# Side-chain swaps in a minibinder against a Gammaproteobacteria metal-binding protein

Target, a metal-binding protein from Gammaproteobacteria: MSTKPLLRISLLVVAAFSLEAFSESEKLVASGGGEISESTLLDVYKSPTCRCCSKWITHLKSHNPQGQGFKVQAHNKSNMPALKAERGIAPRHQSCHTGVSKEGYVFEGHIPARIIQQFLSEKPEGAIGLAVPGMPKGSPGMEMGAMFSPYNVLLLKADGSSTIYAQITQQQEQY

Starting binder: DDDENDEFIREFLAELRNPNYTKEDRRYLYQMKRQEMEYKLAGDFSPYERRNFERMEREYREVMA

Here is the predicted structure of the unmutated complex.
């Protein structure tokens, strides 16, 4: 019988055991990008002819810092507004496509890939996901040369409210 | 394909009649859908795409009347 499990009974000992778990997580990070580079899987729902949706998917697939990229499964949906309503995405937050992570987080619209990765690493309490309402000019998948409209990435909550998660003021910031 | 795209447009327009949507919600969703179609077309519409765009505008005005 190992006495190590009994050390977990104390809150202080549980904290020490948690540090050992953090060491394992740190080992995974320290062992190199390959071991922490398990791709982020997103299910992306879109209409079959949405060009900006397809370009956003390309943006996700091309974002692969240190082998930490995305795998995307695209699904054509006939009733996008109903899917968005089921996921708690208020009309004012909606865009042309909806990404869903394996955890069930929603990623509505032309969100920069790096910001999705930041959100998934943080998993903010009470959040259901992120949104970029509409299709801002120059956002990922909406590139129109040098044309760019600054936009906010919103953090969505289950009650339909939102807060600002990130502000994108220059096109280069989103890559 | 064109028939599949027609189905998606019809379902979008049917959803705009959802009684839980305000007129402001409908205006927003319509403007978003219009922007999606205009971006795809880059200002050059096929006869089919023009007909679908015109149908969408006509039916939206009916929903908002």
């Amino acid at each position: 019988m190992s006495t190590k499990p009994l050390l977990r009974i104390s809150l202080l000992v549980v904290a020490a055991f948690s540090l050992e778990a953090f060491s394992e997580s740190e080992k995974l990070v320290a062992s190199g990008g390959g071991e922490i580079s398990e791709s982020t899987l997103l299910d992306v729902y879109k209409s079959p002819t949405c060009r900006c949706c397809s370009k956003w998917i390309t943006h996700l697939k091309s974002h692969n810092p240190q082998g930490q990229g995305f795998k995307v499964q695209a699904h054509n949906k006939s009733n996008m507004p109903a899917l968005k309503a089921e996921r708690g995405i208020a009309p004012r937050h909606q865009s042309c496509h909806t990404g869903v992570s394996k955890e069930g987080y929603v990623f509505e619209g032309h969100i920069p890939a790096r910001i999705i990765q930041q959100f998934l690493s943080e998993k903010p309490e009470g959040a259901i996901g992120l949104a970029v309402p509409g299709m801002p000019k120059g956002s990922p998948g909406m590139e129109m040369g040098a044309m760019f409209s600054p936009y906010n990435v919103l953090l969505l909550k289950a009650d339909g409210s939102s807060t600002i998660y990130a502000q994108i003021t220059q096109q280069q910031e989103q890559y | 394909d064109d028939d599949e795209n027609d189905e998606f447009i019809r379902e979008f327009l049917a959803e705009l009649r959802n009684p839980n949507y305000t007129k402001e919600d409908r205006r927003y969703l319509y403007q978003m859908k219009r922007q999606e179609m205009e971006y795809k077309l880059a200002g050059d519409f096929s006869p089919y795409e023009r007909r679908n765009f015109e149908r969408m505008e006509r039916e939206y005005r009916e929903v908002m009347a």

Every structure and outcome here is a computed view of the interface, not a lab measurement.

## L29V

Binder L29, in the second helix, rests against target P91 and Q94. Is the L29V variant a stronger or weaker binder than the starting design?

Stronger, the prediction says, and it becomes the template, the design later swaps build on. Valine has no steady target contact, but the binder shifts and its E11 gains a hydrogen bond to target S47. The smaller side chain may allow a better seating.

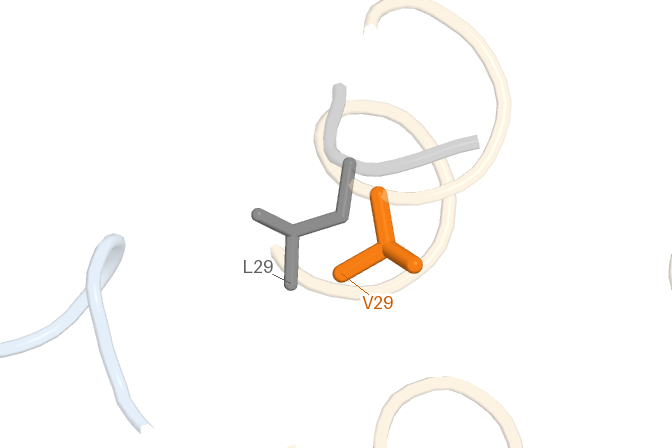
L29V in superimposed models, with the old side chain gray, the new one orange and no target residues (blue elsewhere) near enough to draw. In every panel, a dashed line is a polar contact in that particular model; the text follows the consensus of the predictions, so the two can differ.

## M32L

Binder M32, in the same helix, lies against target S95, C96 and M135. Does M32L make the binder less sticky?

Yes, it is predicted to be less sticky. Leucine trades target C96 for G134, perhaps because a branched chain cannot follow methionine's path.

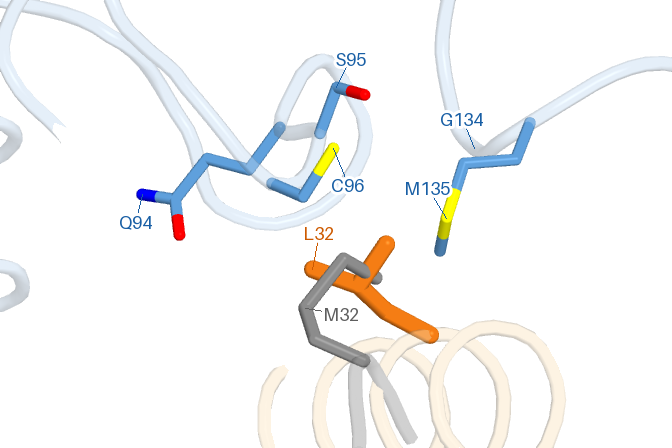
M32L with target Q94, S95, C96, G134 and M135.

## E11Q

In the first helix, binder E11 touches target P48 and hydrogen-bonds to S47 and T49, including T49's backbone. Does E11Q tighten or loosen binding?

It loosens it greatly, by the look of the model, which finds no reliable placement for the binder. Glutamine keeps the length but loses the charge, and probably accepts those hydrogen bonds less well.

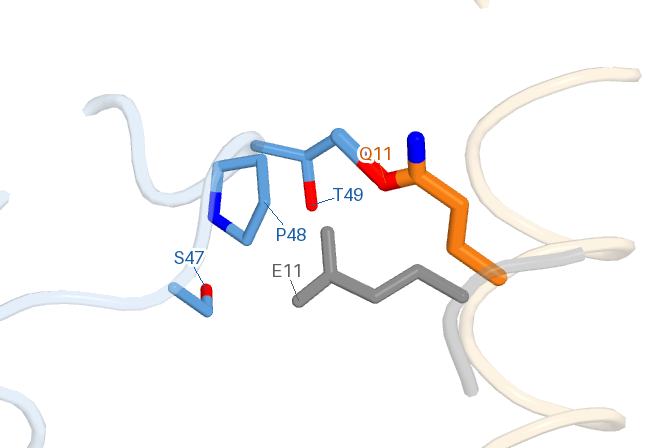
E11Q with target S47, P48 and T49.

## E7K

Binder E7, a turn earlier, leans on target T49. Which way does E7K shift affinity?

Predicted affinity drops sharply, and the docking becomes uncertain. The old contact alone doesn't explain this, though a positive charge may be unwelcome near target R51.

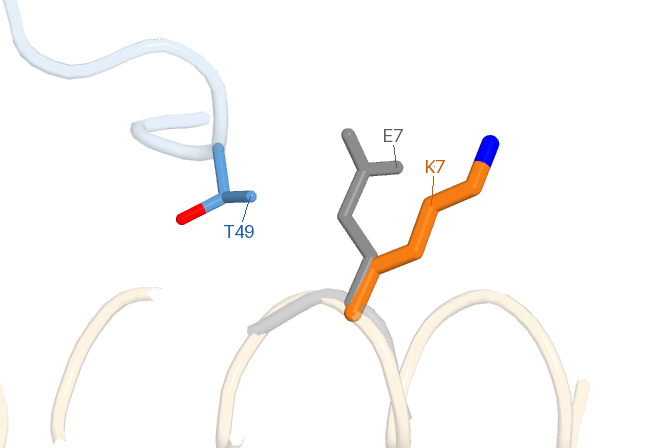
E7K overlaid on the template's pose, with target T49.

## Q31R

Binder Q31, in the second helix, has no lasting contact with the target. Is the Q31R variant stronger or weaker than the template?

Stronger in the prediction, so R31 joins the template. Arginine only grazes target P91, which hardly accounts for the gain.

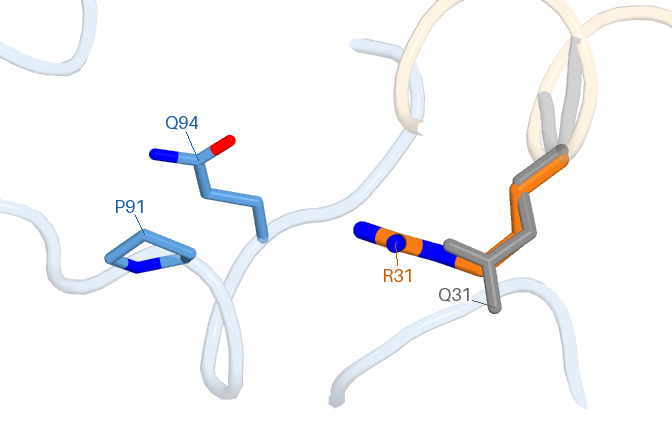
Q31R with target P91 and Q94.

## K40E

Farther along that helix, binder K40 sits against target R51. Does K40E make the binder less sticky?

No, it is modelled as stickier, and E40 is carried forward. Glutamate keeps the contact and adds a salt bridge to R51, likely turning repulsion between like charges into attraction.

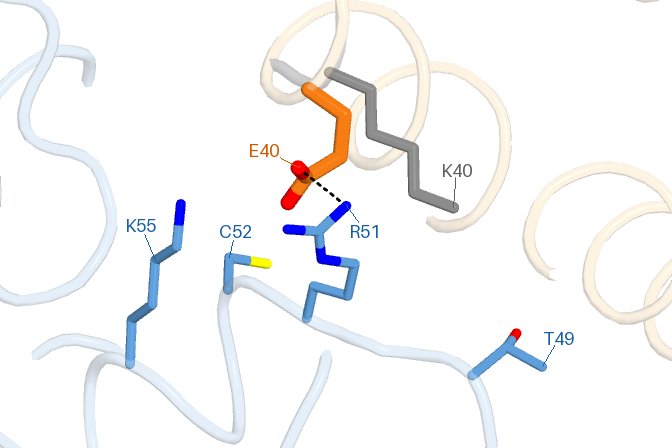
K40E with target T49, R51, C52 and K55.

## M32L on the updated template

With R31 and E40 in place, binder M32 still touches target S95, C96 and M135. Does M32L tighten or loosen binding here?

Computed binding is much looser. Leucine meets target Q94, S95 and G134, and the binder shifts, breaking its E11 bond to target S47. Both leucine variants lose C96, suggesting that methionine's reach matters.

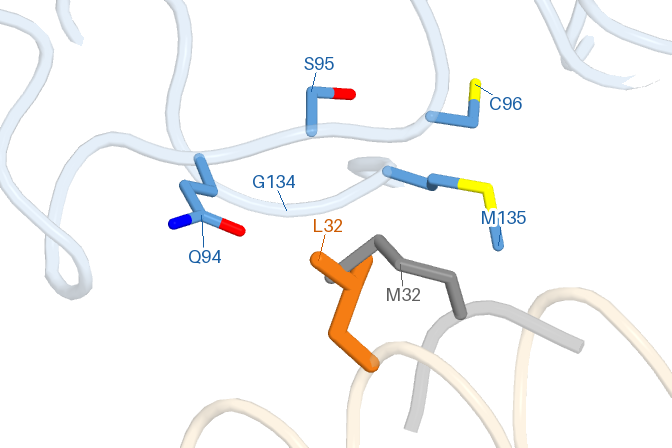
M32L on the updated template, with target Q94, S95, C96, G134 and M135.

## K33Y

Binder K33, in the second helix, hydrogen-bonds to target S47 and T49. Which way does K33Y move affinity?

Steeply downward in the prediction, with no trustworthy arrangement of the complex. A rigid ring probably cannot stand in for lysine's flexible reach to those hydroxyls.

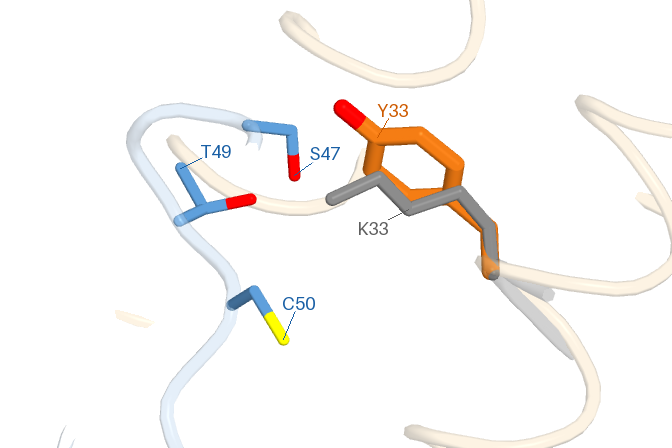
K33Y overlaid on the template's pose, with target S47, T49 and C50.

## E15M

Binder E15, in the first helix, touches target S78 and hydrogen-bonds to the backbone of N79. Is the E15M variant stronger or weaker than the template?

Far weaker, as modelled. Methionine settles on target P81, and the shifted binder loses its E11 bond to target S47. Giving up the backbone hydrogen bond may let the helix slide.

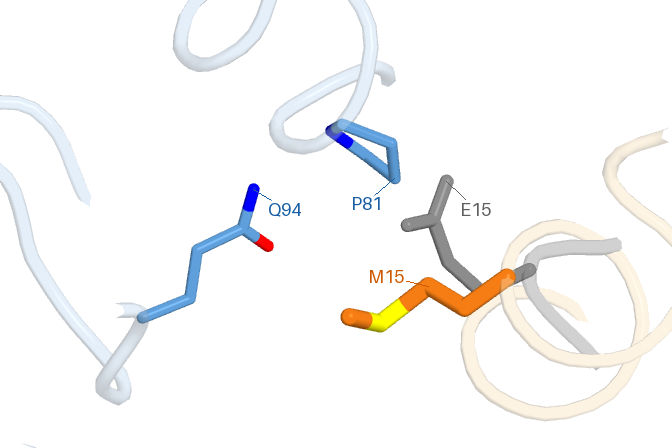
E15M in superimposed models, with target P81 and Q94.

## Y28G

From the second helix, binder Y28 nestles among target M80, P81, K84 and Q94 and hydrogen-bonds to the backbone of S95. Does Y28G make the binder less sticky?

Yes, much less in the prediction. The binder docks differently, with glycine just brushing target P91 and R92. Removing the ring likely removes an anchor, and glycine may also weaken the helix.

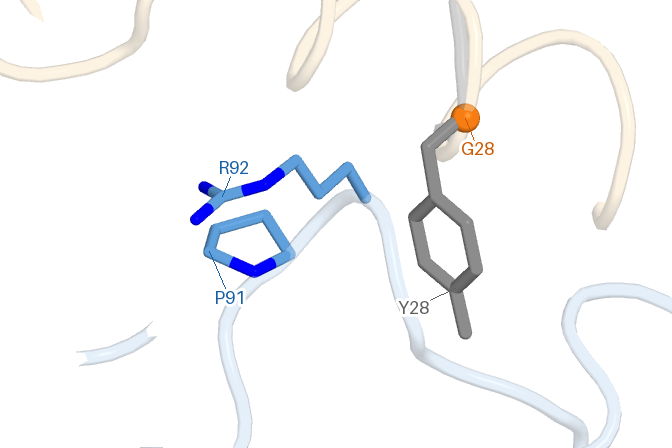
Y28G in superimposed models, with target P91 and R92.

## I9L

Binder I9, in the first helix, makes no consistent target contact. Does I9L tighten or loosen binding?

Seemingly neither: predicted binding is about level, and the template keeps I9. Leucine also stays off the target, so this similar side chain presumably changes little.

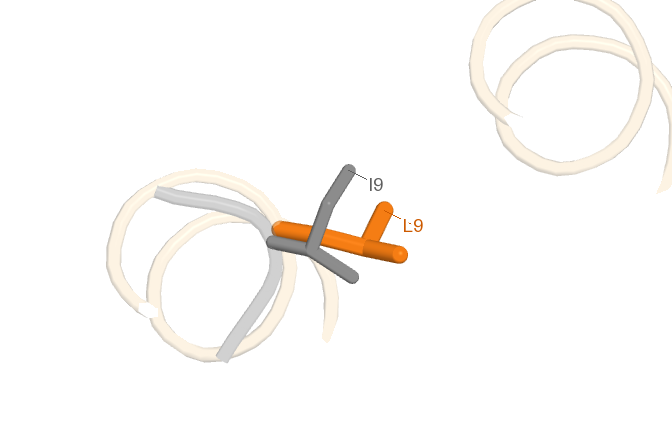
I9L, with no target residue near enough to draw.

## E15L

The template's E15 holds target S78 and the N79 backbone. Which way does E15L shift affinity?

Expected affinity falls a long way. Leucine, like methionine, moves to target P81 as the binder shifts, reinforcing the idea that a polar group keeps this helix in place.

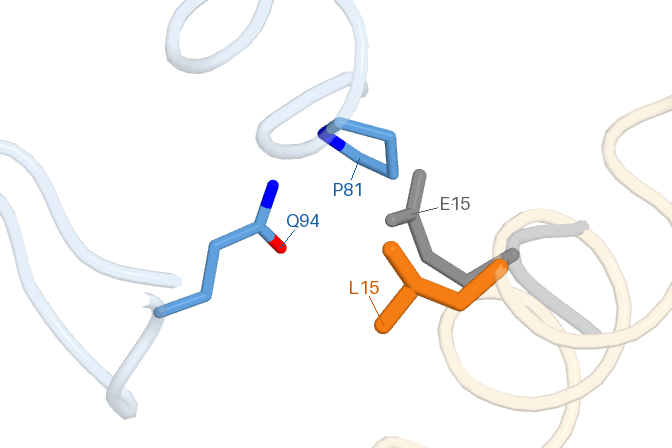
E15L in superimposed models, with target P81 and Q94.

## E11D

Binder E11 reaches into the target's S47–T49 loop. Is the E11D variant stronger or weaker than the template?

Much weaker, by prediction. Aspartate touches target T49 but loses the hydrogen bonds. It retains the charge, so the likely problem is its shorter reach.

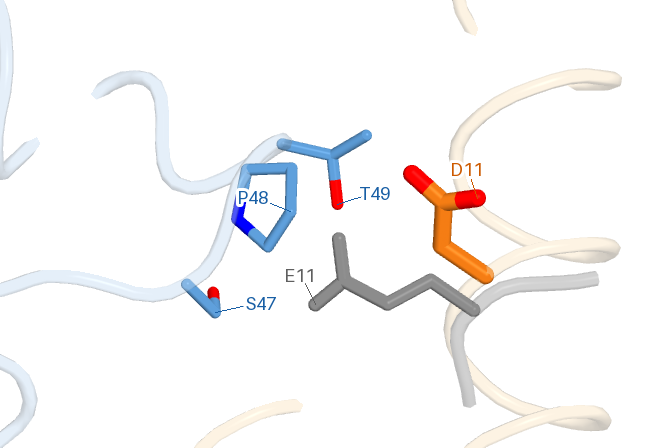
E11D with target S47, P48 and T49.

## E11S

The same binder glutamate bonds to the hydroxyls of target S47 and T49. Does E11S make the binder less sticky?

Yes, far less in the model. Serine holds no steady contact, and binder E15 also lets go of target S78 and N79. With glutamine and aspartate, this suggests that position 11 needs both charge and length.

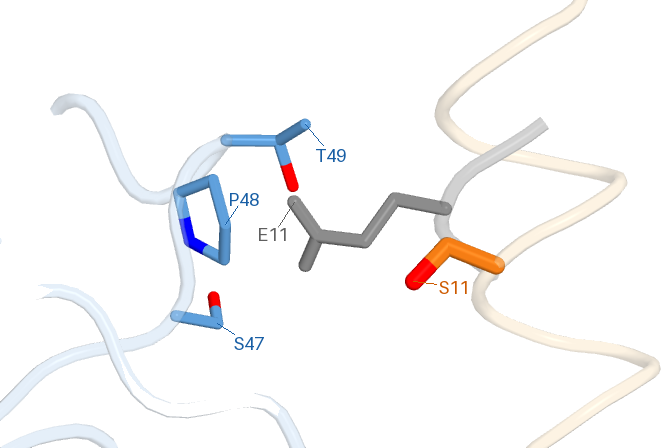
E11S with target S47, P48 and T49.

## E15N

Binder E15 hydrogen-bonds to the target's N79 backbone beside S78. Does E15N tighten or loosen binding?

Predicted binding loosens, though less than with methionine or leucine. Asparagine only skims target S78. Staying polar may limit the damage, but this shorter, neutral chain misses the backbone bond.

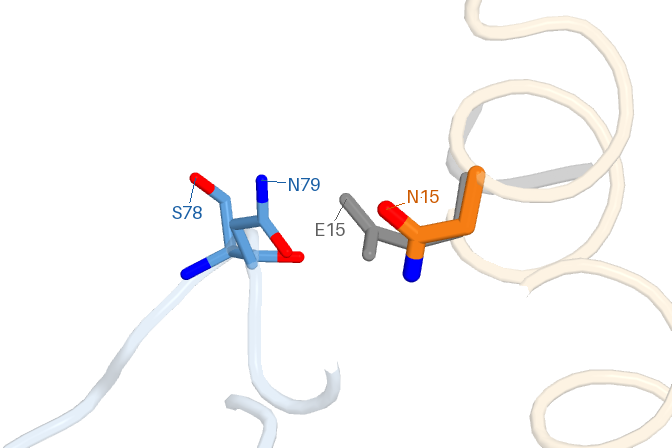
E15N with target S78 and N79.

## E36Y

Binder E36, in the second helix, rests on target C50 and M135. Which way does E36Y move affinity?

Far downward, as computed. Tyrosine adds target C52 and C96, but the binder shifts, losing its E4 salt bridge to target R51 and its E11 bond to S47. The ring's bulk probably costs more than its contacts earn.

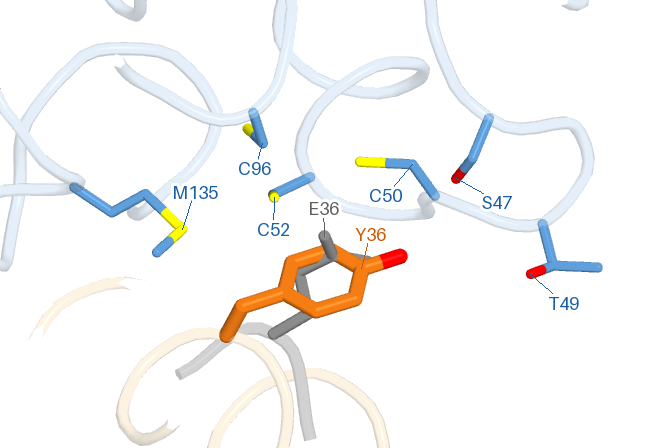
E36Y with target S47, T49, C50, C52, C96 and M135.

## Y28A

Binder Y28 spans target M80, P81, K84, Q94 and S95. Is the Y28A variant stronger or weaker than the template?

It is predicted to be far weaker. Alanine touches target R92 instead, and the binder moves. Since alanine suits helices, the missing tyrosine side chain likely explains both this and the glycine result.

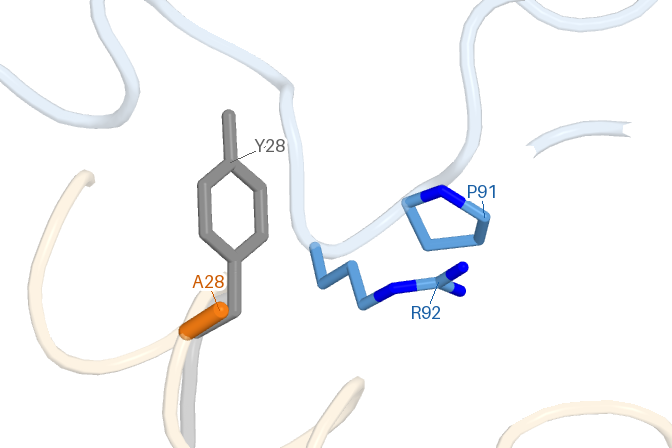
Y28A in superimposed models, with target P91 and R92.

## D25L

Binder D25, early in the second helix, touches target P81. Does D25L make the binder less sticky?

Yes, predicted stickiness falls sharply, and the model cannot place the binder with confidence. The old contact offers little explanation, although aspartate may help stabilize the start of its helix.

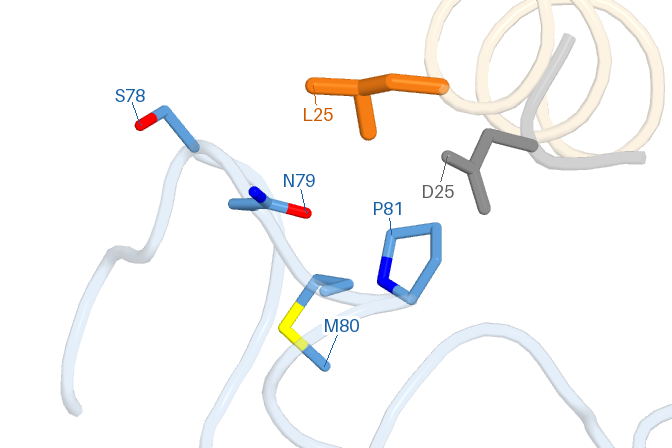
D25L with target S78, N79, M80 and P81.

## What this target wants from a binder

The best design carries L29V/Q31R/K40E. It has a confidently modelled interface and is predicted to bind far better than the start.

Its sequence: DDDENDEFIREFLAELRNPNYTKEDRRYVYRMKRQEMEYELAGDFSPYERRNFERMEREYREVMA

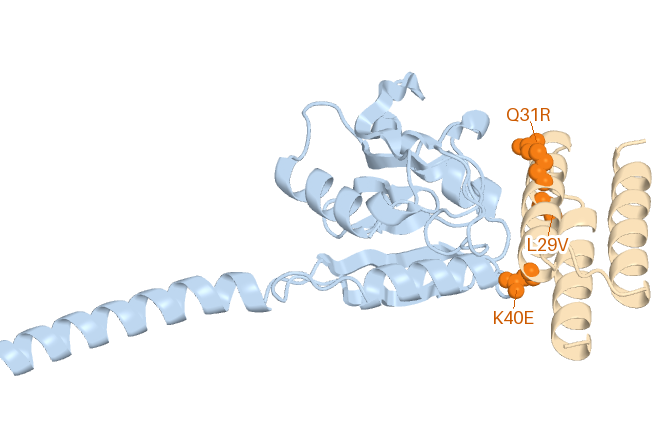
The final complex, with the target pale blue, the binder pale orange and the changed side chains as orange spheres.

On the binder's first helix, the predictions favor glutamates: E11 for the target's S47–T49 loop, E15 for the N79 backbone, and E7 over lysine beside T49.

On the second helix, they favor a large aromatic Y28 against target M80, P81, K84 and Q94, a flexible M32 reaching C96, a hydrogen-bonding K33 at S47 and T49, and an acidic E40 facing R51. Valine beats leucine at binder position 29, and arginine beats glutamine at 31 for unclear reasons. Binder Q35 and Y39 also hydrogen-bond to the target, around M135 and K55 respectively, but were never varied.

The predictions argue against shortening or neutralizing binder E11, shrinking Y28, branching at 32, hydrophobic chains at 15 or 25, and bulky rings at 33 or 36. New contacts appear to be a poor trade when they displace the first helix from its hydrogen bonds.